The starting design was a 124-residue nanobody, modelled against a bacterial methylated-DNA--protein-cysteine methyltransferase. It sat with CDR3 against a target helix and the loop preceding it, with CDR1 and CDR2 alongside.

Target sequence: MEFYIPGFGKGFVFWDKDGFLRRIILPGQKRVPREAMAAEARRCSGAHPFLAALAEYFQGRCRDLHFPYRLEGTDFQKRVWRALTEIPYGETRTYKEIAAAAGSPGAVRAVGQACGANPLPLLIPCHRVVATGGLGGFGGGLRLKRYLLHLEGVKI

Starting nanobody: QVQLVESGGGLVQAGGSLRLSCAASRRTVILQEMAWFRQAPGKEREFVAKINILTGITTYGDSVKGRFTISRDNAEYLVYLQMDSLKPEDTAVYYCAADPFYDPRDSESSYGYWGQGTQVTVSS

The predicted pose of the binder on its target:
């Protein structure tokens, strides 16, 4: 199913056969994972509750995105992604802080790689992780990362 | 950060019942799974029951099927373990565990948050 980010274009959301969220693809992401291609979602009505929540989030009216989701990954990836879920709306953490929270202080580059491997951006808020001197990286590009942070009230 | 607090443990006679509660102290994290484990002295920690908070789907360990019931409070991150037909073999420290993720290939050891435990003692 499609969603739209004003000024950035179309993204996509994929569910599994049991209705769990499996993948979110941001506008500007160049890689489409194999499971996203194989999990051709049955076209549902445009009234899906999660897509409605996304629309409210982009209008600044929803601070709590959630929906049942399945998440697979290595133990390290899950420790990083769990630390990301603990970052409140409108706050940021550095990659170094996330490495420490994931139990691997000093694994800063590996944290960046795990953030880049996040299958559910927005829901697992990798956009809230920044470098000490700047934005760091982001799969949807830094213009989108800054937009999301500004939407949440972060001046960066 | 999520903190889990167990309550409701105590001493009960064999054949009796007890209800445990587990509360998550903060909701910055949307939890998907909550579970009960137990550990008797000198034994490995054993899976008891789990529930998906968002869907209500439950799973039980073989040793407690038909006697224990896990349930949730829809308005809270509160999970209950109703323990009926208790046996001396059910004596253990009972731990609550939780995680924001659901991984269908996940092992029981992958929970990110754990409580301190509550003692249940079943006398003969």
């Amino acid at each position: 199913m499609e969603f739209y980010i004003p000024g950035f274009g179309k993204g996509f959301v994929f569910w599994d056969k049991d209705g769990f969220l499996r993948r979110i693809i941001l506008p500007g992401q160049k890689r489409v994972p194999r499971e996203a291609m194989a999990a051709e979602a049955r076209r549902c009505s445009g009234a899906h509750p999660f897509l409605a929540a996304l629309a409210e989030y982009f209008q600044g009216r929803c601070r709590d995105l959630h929906f049942p989701y399945r998440l697979e990954g290595t133990d390290f990836q899950k420790r990083v992604w769990r630390a990301l879920t603990e970052i409140p709306y409108g706050e940021t953490r550095t990659y170094k802080e996330i490495a420490a929270a994931a139990g691997s202080p000093g694994a800063v580059r590996a944290v960046g790689q795990a953030c880049g491997a996040n299958p559910l951006p927005l829901l697992i808020p990798c956009h809230r992780v920044v470098a000490t001197g700047g934005l760091g990286g982001f799969g949807g590009g830094l213009r989108l990362k800054r937009y999301l942070l500004h939407l949440e009230g972060v001046k960066i | 950060q999520v903190q889990l607090v167990e309550s409701g443990g105590g001493l009960v006679q064999a054949g009796g019942s007890l209800r445990l509660s587990c509360a998550a102290s903060r909701r910055t994290v949307i939890l998907q799974e909550m579970a009960w484990f137990r550990q008797a002295p000198g034994k490995e920690r054993e899976f008891v029951a789990k529930i998906n908070i968002l869907t209500g789907i439950t799973t039980y360990g073989d040793s407690v099927k038909g006697r224990f019931t896990i349930s949730r409070d829809n308005a809270e991150y509160l999970v209950y373990l109703q323990m009926d037909s208790l046996k001396p073999e059910d004596t253990a420290v009972y731990y609550c565990a939780a995680d924001p993720f659901y991984d269908p290939r996940d092992s029981e050891s992958s929970y990110g948050y754990w409580g301190q435990g509550t003692q249940v003692t079943v006398s003969s």

All the structures and binding effects described here were computed, and none was measured. Residues are numbered sequentially along each chain rather than by an antibody scheme.

At the centre, binder F101 nestled among target Y69, L71, K78, W81, R82 and T85. Around it, binder D99 formed a salt bridge with target R82, binder Y113 hydrogen-bonded to target E86, and binder Q32 and P100 held the target backbone at Y69.

The first variant, F101Y, was expected to reduce affinity sharply. The phenylalanine's contacts gave way to a complex that could not be modelled reliably. Tyrosine adds only a hydroxyl, so this largely hydrophobic pocket probably had no room or no partner for it.

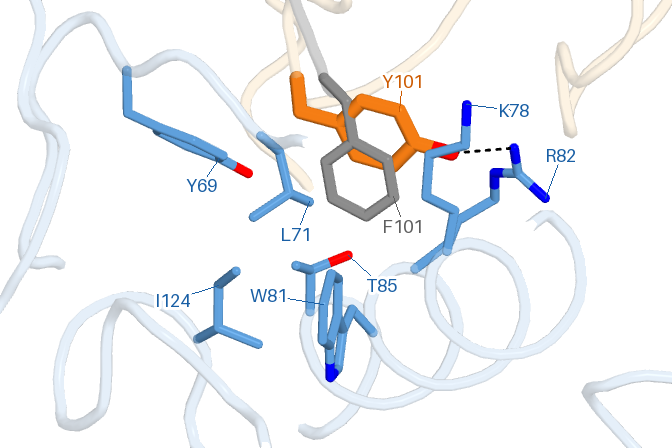
F101Y among target Y69, L71, K78, W81 and R82, with the old side chain gray, the new one orange and target residues blue. Here and below, any dashes link polar atoms that lie close in one sampled model; a bond that most other predictions lack is treated as absent in the text.

With I30V/L54Y/T55S, predicted affinity was essentially unchanged. The three positions still touched target H66, P68 and F20, respectively. These peripheral contacts seemed tolerant of changes in size, but the substitutions were not kept.

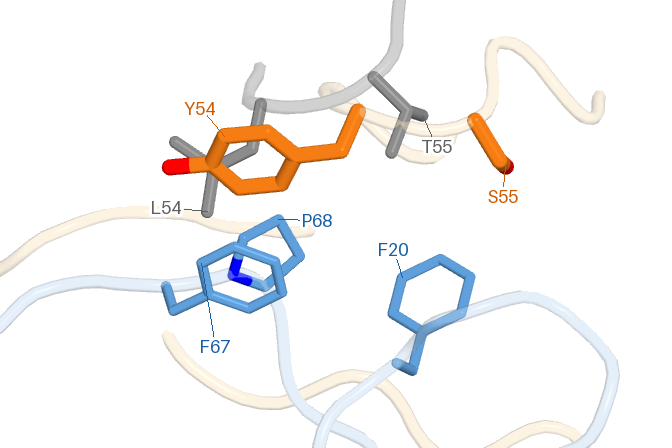
L54Y and T55S beside target F20, F67 and P68.

F101L/D103E was predicted to bind more weakly. Leucine retained target Y69, L71, K78 and W81 but no longer reached R82 or T85, while glutamate preserved the salt bridge to target K78. A few neighbouring contacts also disappeared. A less completely filled pocket is a plausible cause, although the two substitutions were not separated.

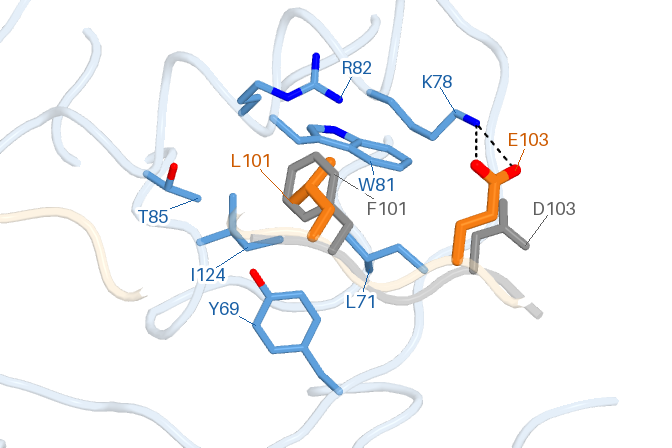
F101L and D103E with target Y69, L71, K78, W81, R82 and T85.

Predicted affinity fell steeply for Q32G/D99S/F101D, and no dependable binding arrangement emerged. This variant removed the glutamine that bonded to the target Y69 backbone, gave up the salt bridge to target R82, and placed a charge where the phenyl ring had been. Any of these could have been costly.

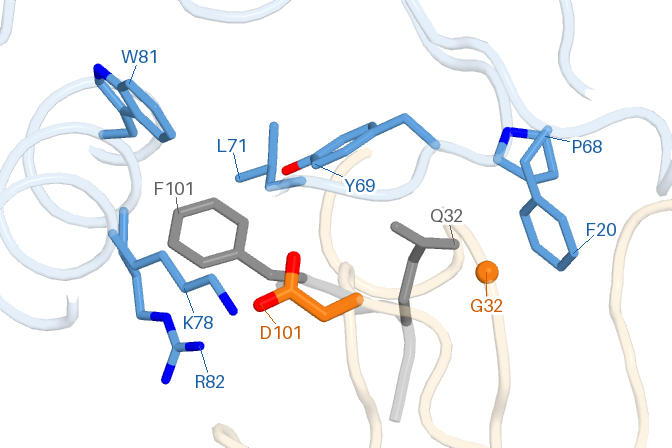
F101D and Q32G near target P68, Y69, L71, K78, W81 and R82.

F101V/R105S/S110D was also predicted to bind far more weakly, with its placement left uncertain. Valine is probably too short to span the pocket. However, binder R105 had formed a salt bridge with target E72, and binder S110 a backbone hydrogen bond with target R82, so the blame cannot be assigned.

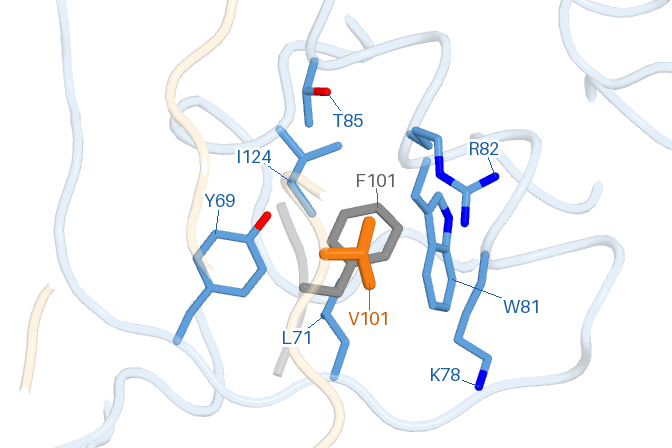
F101V among target Y69, L71, K78, W81, R82 and T85.

For P100W/S110M/Y113E, the calculation gave a large decrease in affinity and no trustworthy complex. Binder P100 had lain against target R82, where tryptophan might be too bulky. Glutamate at binder position 113 would also replace a hydrogen bond to target E86 with a like charge.

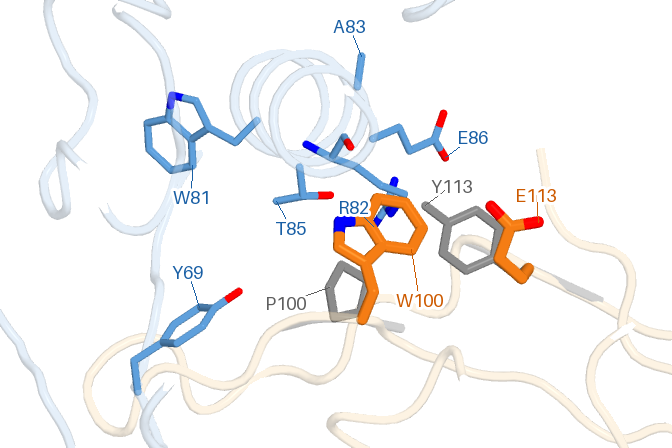
P100W and Y113E, laid onto the earlier design's pose, near target Y69, W81, R82, T85 and E86.

Y113F on its own was expected to reduce affinity greatly. The tyrosine had rested on target R82 and E86 and hydrogen-bonded to the latter, whereas the variant could not be placed with confidence. Since only the hydroxyl was removed, that hydrogen bond appears important.

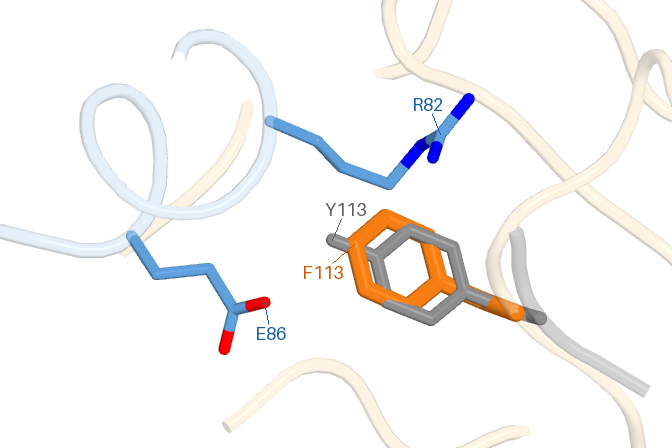
Y113F beside target R82 and E86.

N52Y/Y113E likewise brought a large predicted loss, without a settled pose. Binder N52 had only grazed target F20, and the effect of enlarging it is unknown. Losing the tyrosine's bond to target E86 would fit all three variants that had altered position 113.

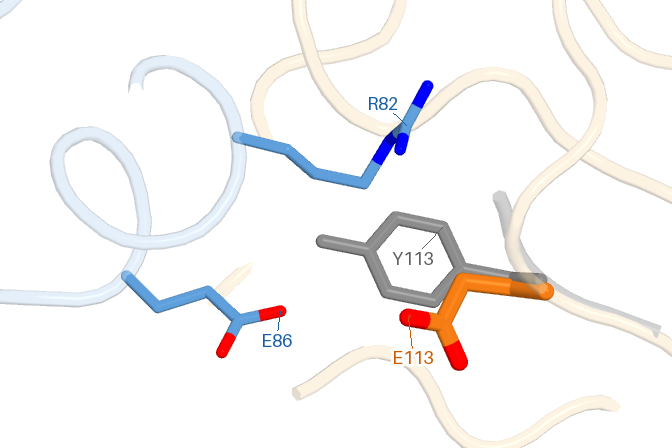
Y113E, laid onto the earlier design's pose, with target R82 and E86.

With T28P/V29G/P104D, predicted affinity increased. Binder P104 had simply leaned on target R70, but aspartate formed a salt bridge with it. Glycine at binder position 29 traded packing on target T85 and E86 for a backbone hydrogen bond to target H66, and the new proline made no lasting contact. The new polar bonds presumably outweighed several losses, including the backbone bond between binder Y102 and target L71. All three substitutions were carried forward in the best design so far.

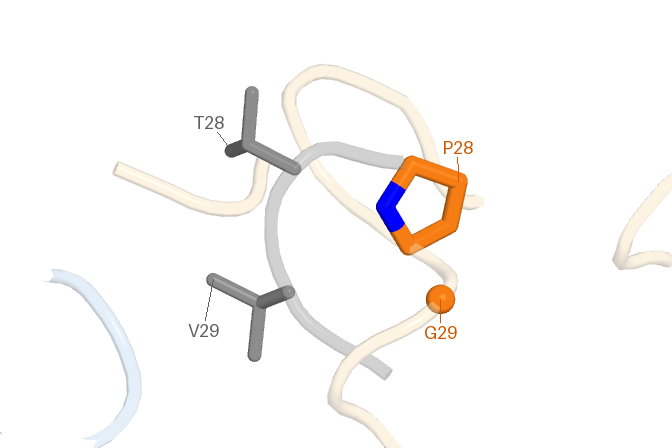
V29G and T28P, with the old binder laid onto the new pose and no target residue near enough to be drawn.

On that background, R27W/Q32K/Y102I was predicted to bind much more weakly. Binder R27 had touched target P88, Q32 had bonded to the target Y69 backbone, and Y102 had lain against target F20 and R70. No reliable complex remained to show which change mattered, though isoleucine would lack the flat ring that suits aromatic and arginine neighbours.

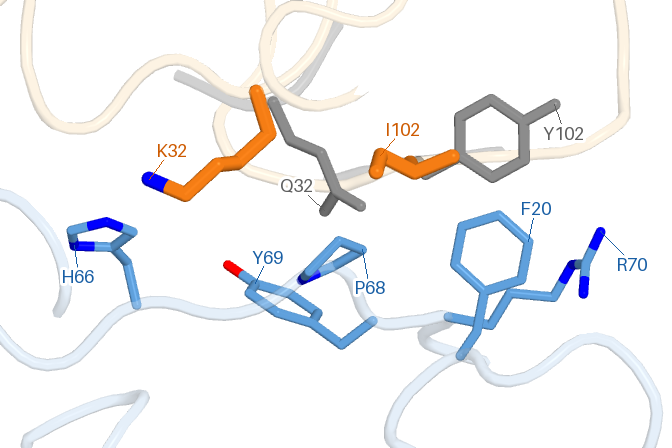
Y102I and Q32K near target F20, H66, P68, Y69 and R70.

The single substitution S110L was expected to enhance affinity. Both serine and leucine only brushed target R82 in this setting, so the contacts do not explain the gain. Leucine was retained in the best design so far.

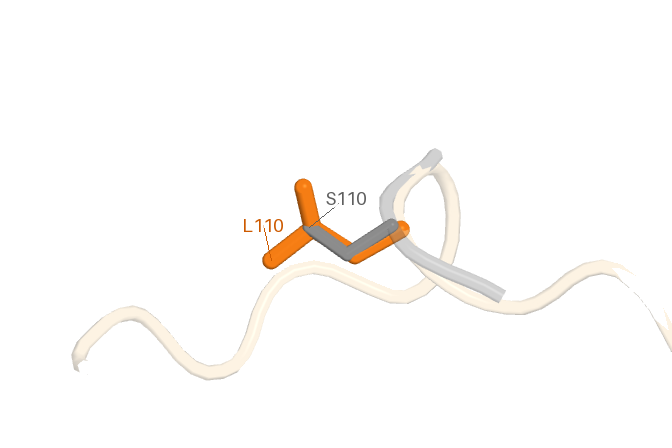
S110L, with no target residue close enough to be drawn.

Predicted affinity decreased with R27K. The arginine had hydrogen-bonded to the backbone of target E86 and packed against P88, while lysine found no stable partner. Because the charge was conserved, arginine's longer reach and broad guanidinium group were probably what counted.

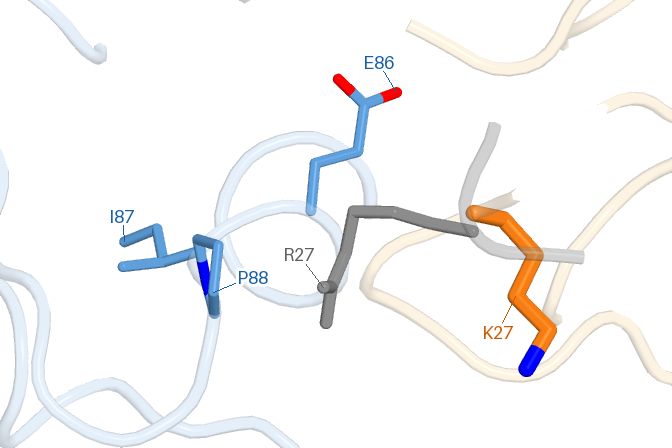
R27K beside target E86, I87 and P88.

Q32I/L110T was expected to lower affinity substantially, and its position on the target was unresolved. Isoleucine has no side-chain group to reproduce the glutamine's bond to the target Y69 backbone. The variant also gave up the favourable leucine, so neither effect was isolated.

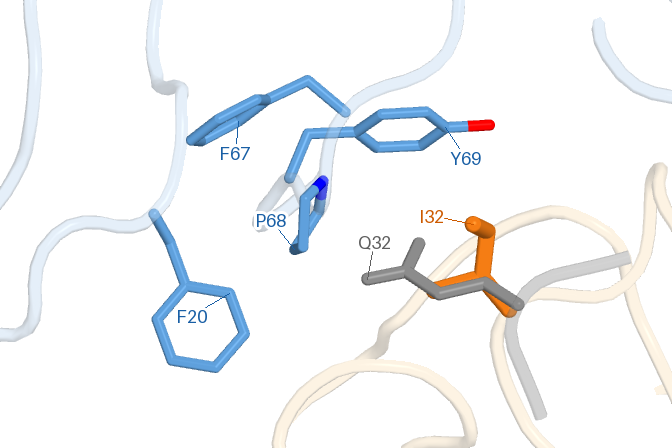
Q32I near target F20, F67, P68 and Y69.

G29D/E33Q was predicted to bind more tightly. Binder D29 kept the backbone bond to target H66, although it brought a like charge near target D64, and position 33 had no persistent contact before or after. Binder I30 gained packing on target E86, while binder D103 lost its salt bridge to target K78. These changes offer no clear explanation. Both substitutions joined the best design so far.

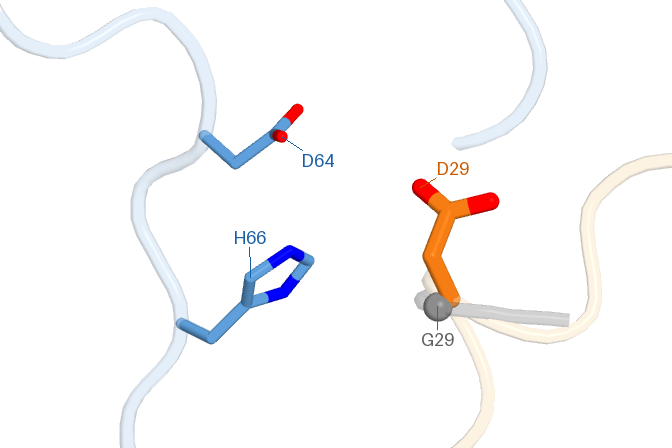
G29D beside target D64 and H66.

D99N/D104G produced a large drop in predicted affinity. The salt bridge from binder position 99 to target R82 became a hydrogen bond, and position 104 let go of target R70. Binder F101 also lost touch with target W81. Some contacts returned, including the bridge from binder D103 to target K78, but apparently could not compensate for losing both arginine pairings.

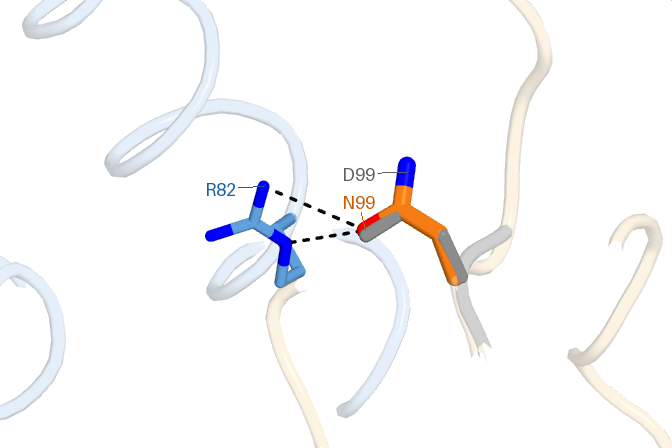
D99N beside target R82.

The best design overall therefore carried T28P/V29D/E33Q/P104D/S110L relative to the start. It was predicted to bind far more tightly than the original nanobody, with a confidently modelled interface.

Final nanobody: QVQLVESGGGLVQAGGSLRLSCAASRRPDILQQMAWFRQAPGKEREFVAKINILTGITTYGDSVKGRFTISRDNAEYLVYLQMDSLKPEDTAVYYCAADPFYDDRDSESLYGYWGQGTQVTVSS

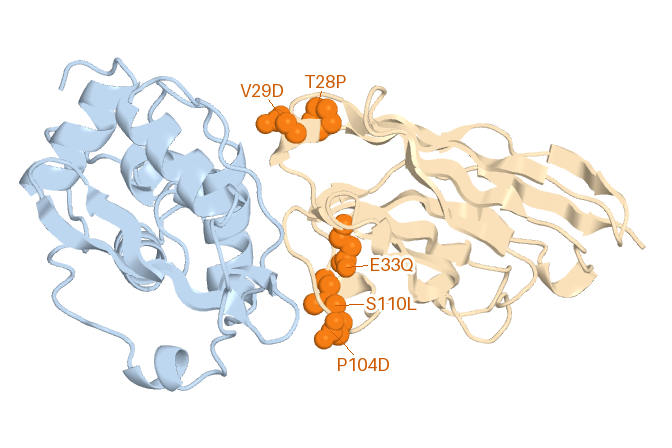
The whole final complex, with the target pale blue, the binder pale orange and side chains that differ from the start as orange spheres.

So what does this target want from a binder? The predictions favor phenylalanine at binder position 101, in the pocket lined by target Y69, L71, K78, W81 and R82. They favor tyrosine at binder 113, with its hydroxyl available to target E86, and arginine at binder 27 to reach that residue's backbone. Aspartates at binder 99 and 104, facing target R82 and R70, look valuable, although each was only changed alongside other substitutions. The same caution applies to keeping binder Q32 and P100 against the target Y69 backbone, and binder Y102 against target F20 and R70.

Leucine at binder 110 was preferred to serine for reasons the contacts leave open, and positions 30, 54 and 55 appeared forgiving. The predictions argue against neutralizing both aspartates or shrinking the central ring, and against assuming that conservative substitutions are safe: adding a hydroxyl at 101, removing one at 113 and exchanging arginine for lysine at 27 were each expected to reduce affinity.